Student: The target is an XRE family transcriptional regulator from the Parcubacteria group: MGRMIILHRTILQYLIECTQGVKYEFMTDISAKFGKKVKEIRLKKQMSQADLAKVLGVHSTYISGIERGVRNMALKNIERLAKALAVPIEDLIK

The starting binder is a nanobody, numbered sequentially along its chain: DVQLVESGGGVVQPGGSLRLSCVASGYTSSILSMGWYRQAPGKEREKVAHIYANGVTIYADSAKGRFTISRDESKNTVYLQMNSLRPEDTAAYYCRADTTSRPGGYWGQGTLVTVSS

The two are predicted to dock like this:
Amino acid sequence: MGRMIILHRTILQYLIECTQGVKYEFMTDISAKFGKKVKEIRLKKQMSQADLAKVLGVHSTYISGIERGVRNMALKNIERLAKALAVPIEDLIK
Amino acid sequence: DVQLVESGGGVVQPGGSLRLSCVASGYTSSILSMGWYRQAPGKEREKVAHIYANGVTIYADSAKGRFTISRDESKNTVYLQMNSLRPEDTAAYYCRADTTSRPGGYWGQGTLVTVSS
């Protein structure tokens, strides 16, 4: 499966499964993995949470929540996040 | 490909100023941010300042209040104005461009800054 196909299926699966209680637990695992990847890339780029928040135009608590996996990011904002971290969007899903 | 050429390094006394320039050429439309890292002998390369396509600037704590990053109208040249220089600012300064077209981005060859008392 190509990287673009995997990304699209993961995002689609995330959206579909948010409507069910059992799958909420599964979505929490995906959010945790995403948040961990965001943090790893941010630190590699030597950015603070406040720095990333400034580039994105959001409050630093939004970044903190994303990284801890307790806040979901809307689909439209994933591309903006990749640009703010200056990485290909594919790097966010590994 | 993107090519980056730095200039403006030199030797300066403590309290002095220098202005670094970095000119990007080639496939510059792929650039998401440009900025400066520095590396002193025996130390890891550290971020100094970056400017993003949307105009946002980010500074390391060591640079805040003393250094200013800016860019020209074309957005292909960035500058680092370094004021109130101190001996600990002595390092090779490298221009970096983050792009969507190459993992790891692009680096310049570096320009040496020496601050000596």

How does it sit?

Tutor: Every structure and binding effect here is computed rather than measured. The binder's CDR2 lies against the target's helical Asp51, Lys54 and Val55. Framework residues Arg45 and Lys47 hydrogen-bond to the target's Lys45–Gln46 stretch. CDR1 meets the target's Lys83 and Ala86, while CDR3 reaches its Lys45 and Ala86.

Student: The binder's Tyr52, in CDR2, rests on the target's Val55. Can I order valine in its place without losing binding?

Tutor: No, predicted binding drops, and the model finds no reliable placement. Valine may be too short to replace the ring.

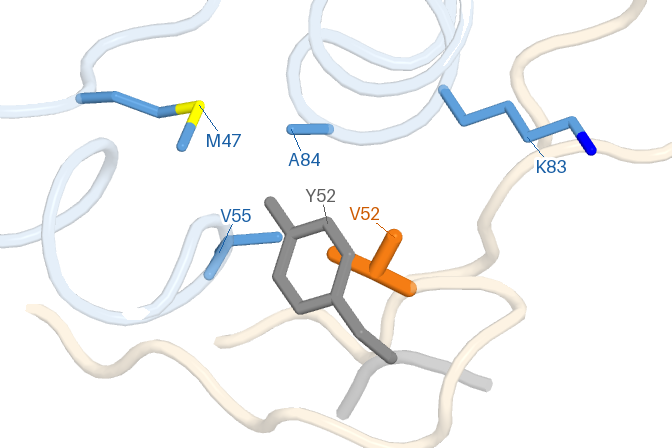
Valine in place of Tyr52 near the target's Met47 and Val55, with the old side chain gray, the new one orange and target residues blue. The close-ups each come from a single predicted structure, whose polar contacts are dashed; the description keeps to bonds found in a majority of the models.

Student: The binder's Thr100, in CDR3, has no lasting target contact. Does valine there weaken the interaction?

Tutor: No, the predicted interaction tightens, and this becomes the reference. Val100 meets the target's loop residue Pro88. Trading a hydroxyl for a methyl probably suits that nonpolar ring.

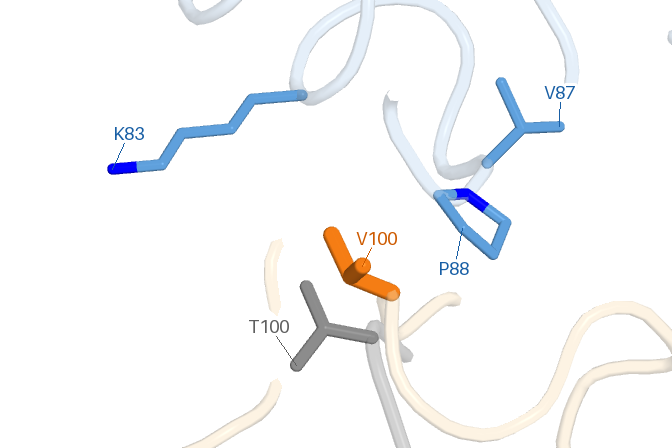
Valine in place of Thr100, with the target's Lys83, Val87 and Pro88.

Student: Consider asparagine in place of the binder's Val56, which lies against the target's Lys54 and Val55. Does it raise, lower or preserve binding?

Tutor: It lowers predicted binding sharply, leaving the pose uncertain. A polar amide probably suits this nonpolar contact poorly.

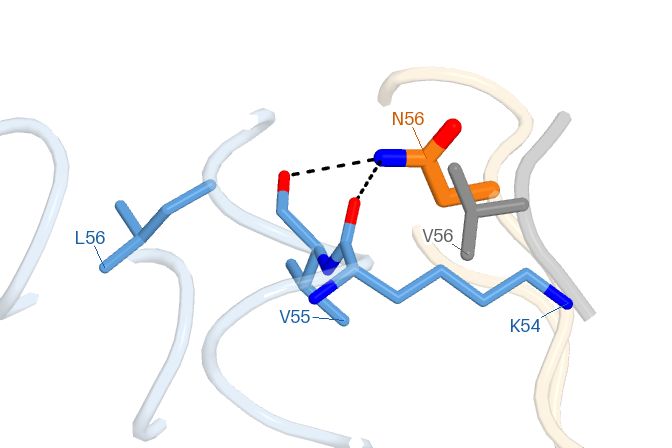
Asparagine in place of Val56, with the target's Lys54 and Val55.

Student: How does arginine in place of Tyr52, the ring on the target's Val55, affect the bound state?

Tutor: The modelled bound state is strongly destabilised, with no dependable pose. A flexible, charged side chain is probably a poor cover for valine.

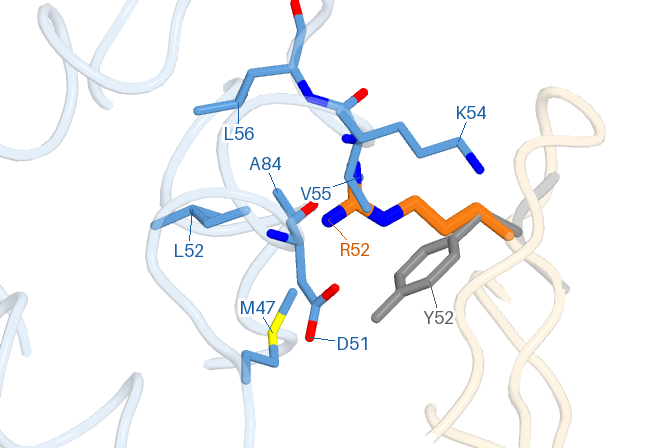
Arginine in place of Tyr52, laid onto the reference pose near the target's Met47 and Val55.

Student: The binder's Ile58, in CDR2, touches the target's Asp51, Lys54 and Val55. Can I safely order tyrosine there?

Tutor: No, binding is expected to fall steeply, and the placement becomes unreliable. The ring may be too bulky beside this helix.

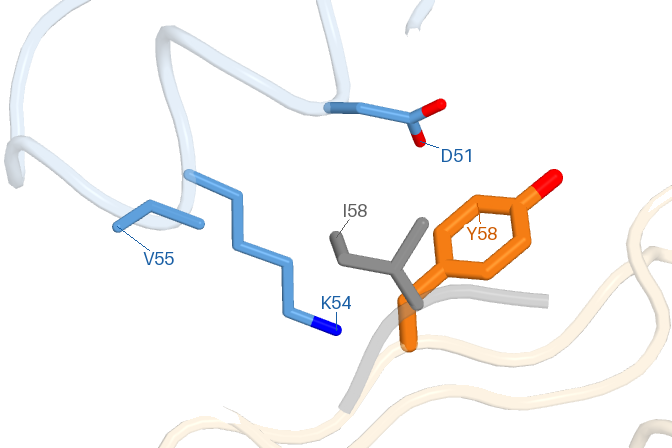
Tyrosine in place of Ile58, with the target's Asp51, Lys54 and Val55.

Student: In the reference, the binder's Asp98, in CDR3, leans on the target's Ala86. Does serine there weaken the interaction?

Tutor: Yes, the predicted interaction is much weaker, and no convincing pose emerges. Serine has less reach and lacks a negative charge, which may matter near the target's Lys45.

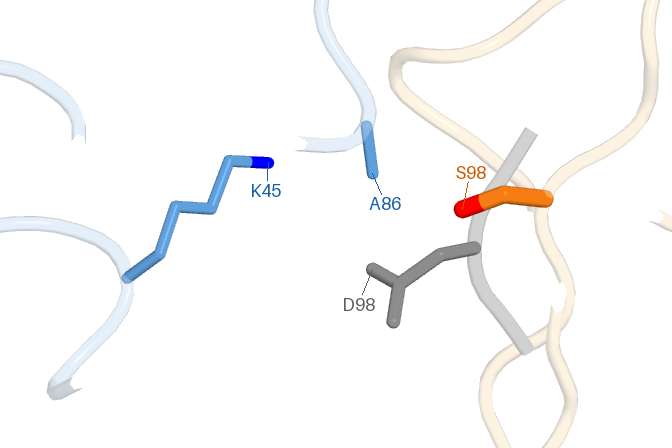
Serine in place of Asp98, with the target's Lys45 and Ala86.

Student: Consider glycine in place of that same Asp98 beside Ala86. Which way does binding go?

Tutor: Far down in the prediction, again without a settled pose. Glycine removes the side chain entirely and may also loosen the loop.

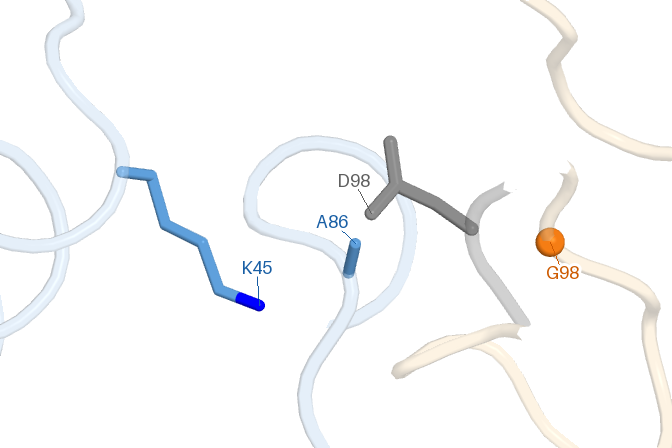
Glycine in place of Asp98, with the target's Lys45 and Ala86.

Student: How would you characterise glutamate in place of Tyr52, over the target's Val55?

Tutor: The computed bound state is greatly destabilised, and its geometry is uncertain. Both charges fare badly here, suggesting a need for a nonpolar surface.

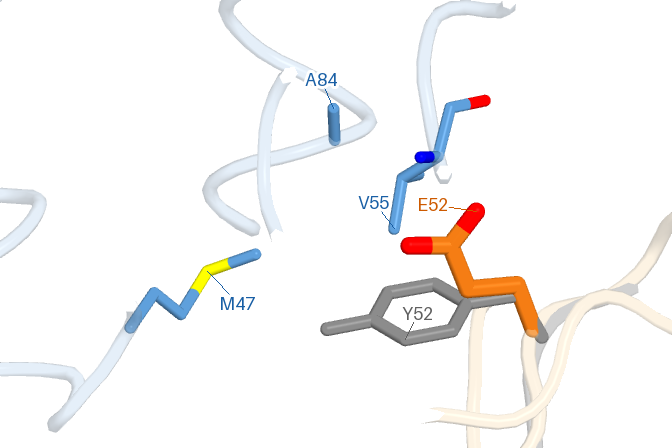
Glutamate in place of Tyr52, laid onto the reference pose near the target's Met47 and Val55.

Student: The binder's Leu32, in CDR1, contacts the target's Lys83 and Ala86. Can I order glutamate there without losing binding?

Tutor: Yes, predicted binding improves greatly, and the new reference carries Glu32 with Val100. Glu32 lies against Lys83 and lets go of Ala86, while Val100 gains the target's Lys83 and Val87. Opposite charges plausibly help, although no salt bridge to Lys83 appears.

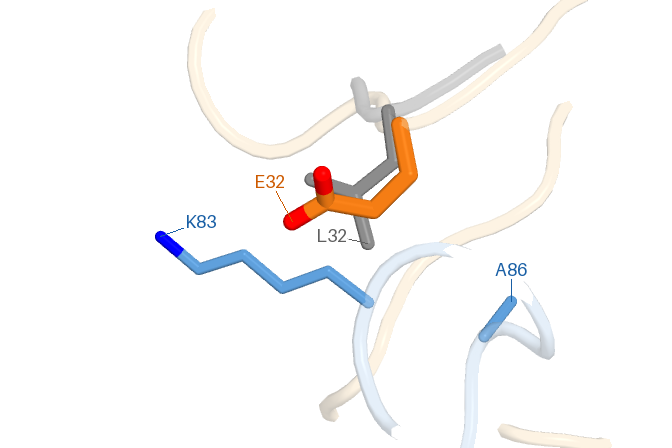
Glutamate in place of Leu32, with the target's Lys83 and Ala86.

Student: Does tyrosine in place of Glu32, now against the target's Lys83, weaken the interaction?

Tutor: Yes, substantially, according to the model. Tyrosine still touches Lys83, so contact alone seems insufficient without the negative charge.

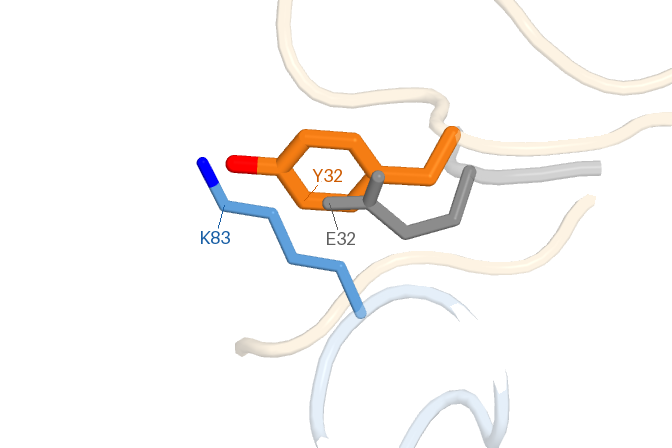
Tyrosine in place of Glu32, with the target's Lys83.

Student: Consider alanine in place of Val100, which meets the target's Lys83 and Val87. What happens to binding?

Tutor: Predicted binding falls. Alanine keeps Val87 but loses Lys83, probably because a lone methyl fills too little space.

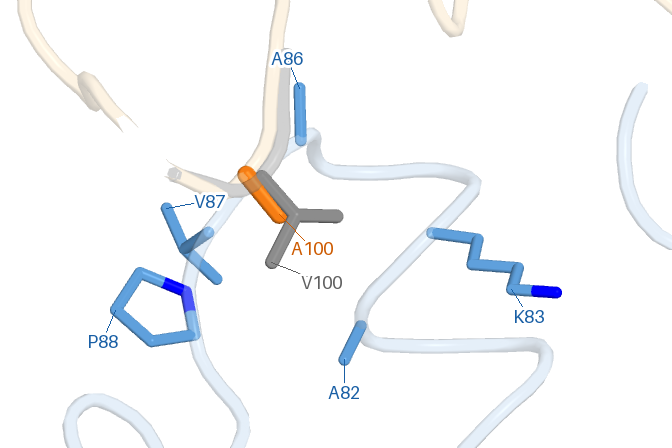
Alanine in place of Val100, with the target's Lys83, Val87 and Pro88.

Student: What does serine in place of Glu32, the neighbour of the target's Lys83, do to the bound state?

Tutor: It is heavily destabilised in the prediction. Serine only grazes the target's Lys83 and Ala86, and seems to offer neither enough reach nor the charge.

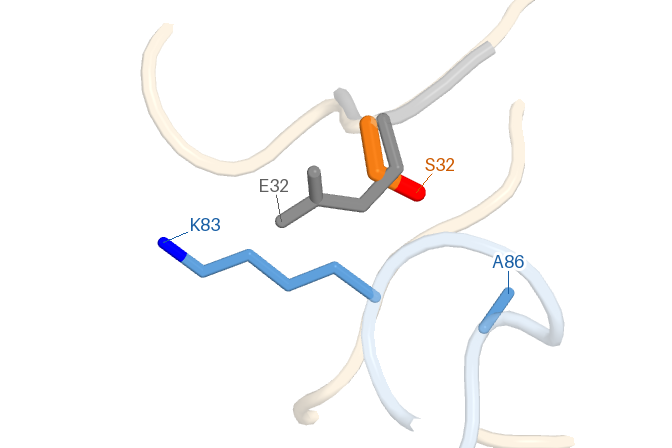
Serine in place of Glu32, with the target's Lys83 and Ala86.

Student: Can I order serine in place of Val100, against the target's Lys83 and Val87, and keep binding?

Tutor: No, binding is expected to drop. Serine merely brushes the target's Ala82, Lys83 and Ala86 through Pro88. Valine outdoes threonine, alanine and serine, suggesting that both size and nonpolar character count.

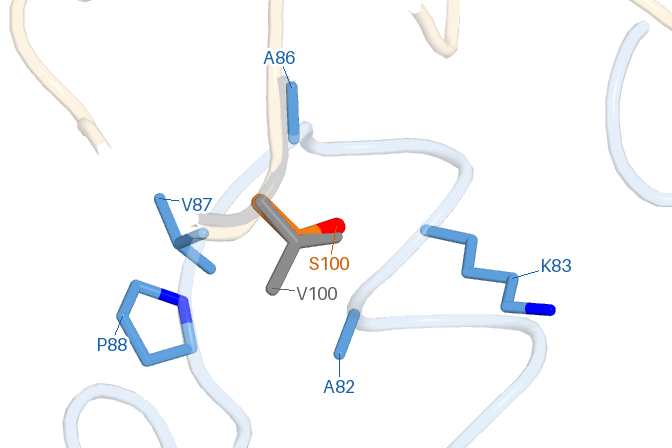
Serine in place of Val100, with the target's Ala82, Lys83, Ala86, Val87 and Pro88.

Student: Does threonine in place of Ile58, which spans the target's Asp51, Lys54 and Val55, weaken the interaction?

Tutor: No, the predicted interaction is essentially unaffected, and the reference keeps isoleucine. Threonine retains only Asp51, so the other contacts appear dispensable. Its compact, branched shape may fit where tyrosine does not.

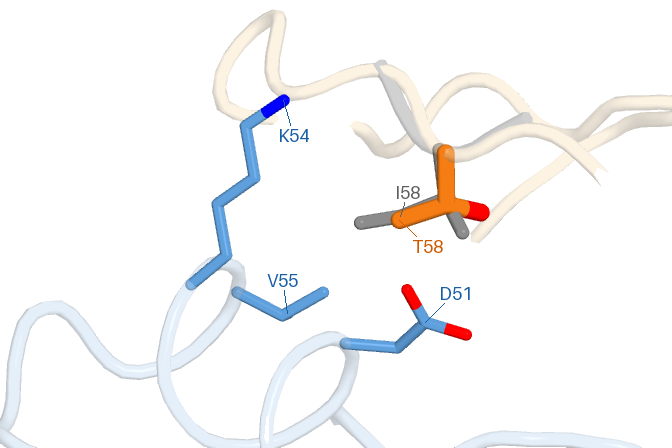
Threonine in place of Ile58, with the target's Asp51, Lys54 and Val55.

Student: In the current reference, Asp98 forms a salt bridge with the target's Lys45 and touches Ala86. Does tyrosine there raise, lower or preserve binding?

Tutor: It lowers modelled binding considerably. Tyrosine touches both residues but cannot form the bridge. Glu32 gains the target's Ala86, Val100 loses Lys83 and Val87, and the binder's Arg96 no longer sits near the like-charged Lys45. The lost bridge and disturbed packing probably outweigh any eased repulsion.

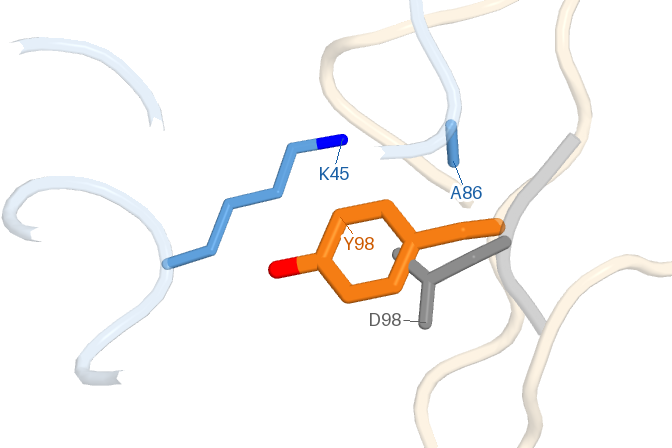
Tyrosine in place of Asp98, with the target's Lys45 and Ala86.

Student: How would you characterise phenylalanine in place of Tyr52, on the target's Val55?

Tutor: The predicted bound state is stabilised, and Phe52 joins the reference. The ring keeps Val55 and adds the target's Met47. The binder's Ile58 also gains Met47 while leaving Lys54 and Val55. Dropping the hydroxyl probably lets the ring settle into a nonpolar patch.

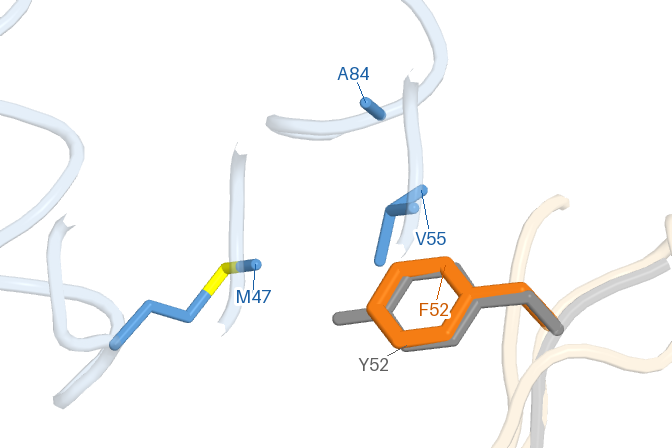
Phenylalanine in place of Tyr52, with the target's Met47, Val55 and Ala84.

Student: Can I order leucine in place of Val56, against the target's Lys54 and Val55, without worry?

Tutor: No, predicted binding drops sharply. Leucine keeps those contacts, but the binder's Asn54 loses its hydrogen bond to the backbone of Val55. The longer side chain may push CDR2 out of position, so shape seems to matter as well as polarity.

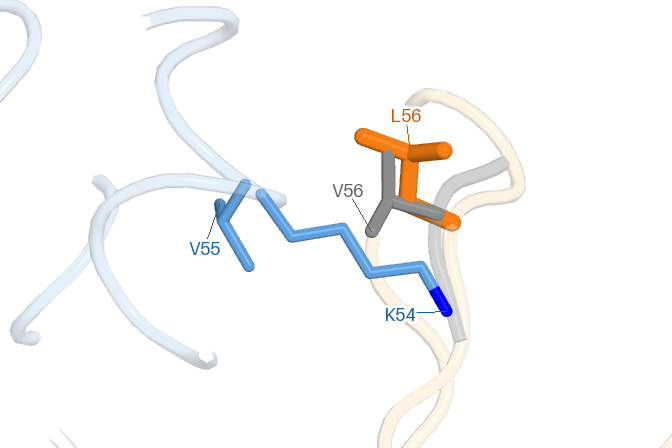
Leucine in place of Val56, with the target's Lys54 and Val55.

Student: Does leucine in place of Asp98, which bridges to the target's Lys45 and touches Ala86, weaken the interaction?

Tutor: Yes, the computed interaction weakens. Leucine keeps Ala86 but forfeits the salt bridge. Its roughly aspartate-like shape may explain why it costs less than serine, glycine or tyrosine, though the references differ.

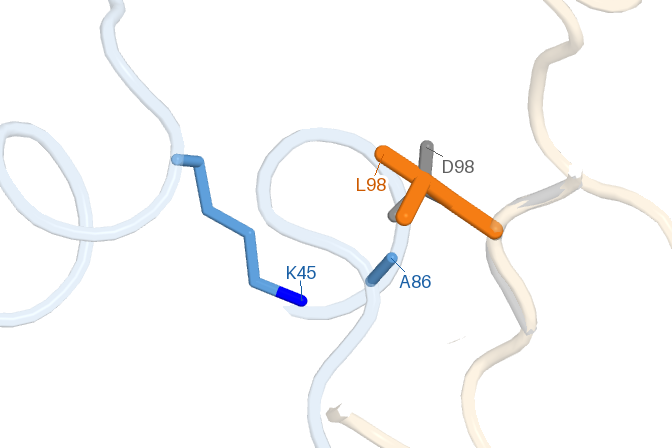
Leucine in place of Asp98, with the target's Lys45 and Ala86.

Student: Consider leucine back in place of Glu32, beside the target's Lys83. Where does binding go?

Tutor: Predicted binding declines. Leucine touches Lys83 and Ala86, but Val100 loses the target's Lys83 and Val87, and the binder's Pro103 loses its backbone hydrogen bond to the target's Lys45. Glutamate here seems to help seat CDR3 too.

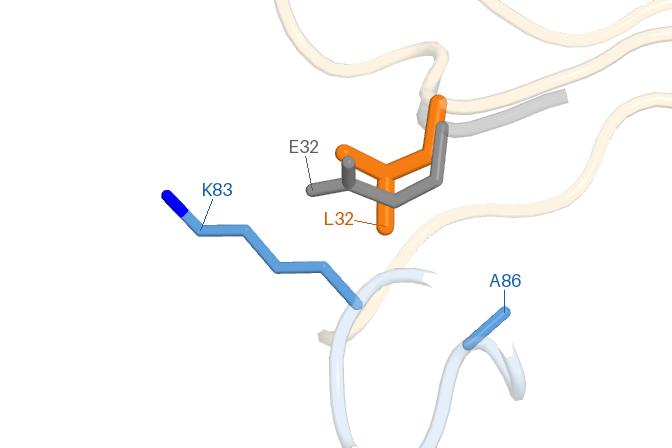
Leucine in place of Glu32, with the target's Lys83 and Ala86.

Student: Which design is best overall?

Tutor: The one with the mutations to Glu32, Phe52 and Val100, whose interface is confidently modelled and whose predicted binding is far better than at the start: DVQLVESGGGVVQPGGSLRLSCVASGYTSSIESMGWYRQAPGKEREKVAHIFANGVTIYADSAKGRFTISRDESKNTVYLQMNSLRPEDTAAYYCRADTVSRPGGYWGQGTLVTVSS

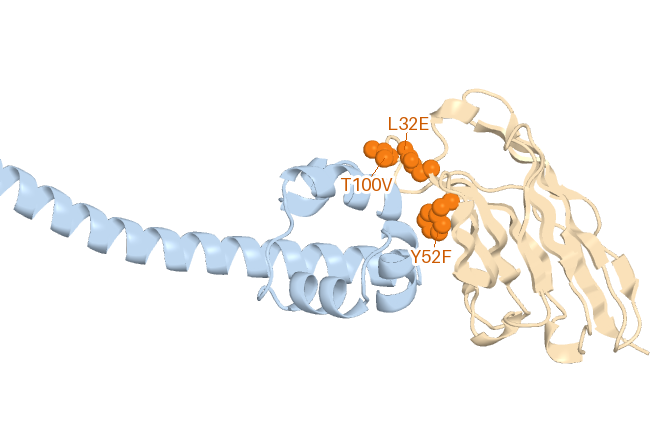
The final complex, with the target pale blue, the binder pale orange and the side chains that differ from the start as orange spheres.

Student: What does this target want from a binder?

Tutor: The predictions favor acidic side chains near its lysines: glutamate at binder position 32 beside Lys83, and aspartate at 98 bridging to Lys45. They favor nonpolar side chains of the right shape elsewhere: phenylalanine at 52 over the target's Met47 and Val55, valine at 56 against Lys54 and Val55, and valine at 100 against Lys83 and the Ala86–Pro88 loop. Position 58 accepts isoleucine or threonine. Hydrogen bonds from the binder's Arg45, Lys47, Asn54, Thr57 and Pro103 complete the modelled interface, though no step changes those residues.

The predictions argue against removing either acid, putting a charge or a short side chain at 52, using asparagine or leucine at 56, placing a bulky ring at 58, or making 100 smaller or polar.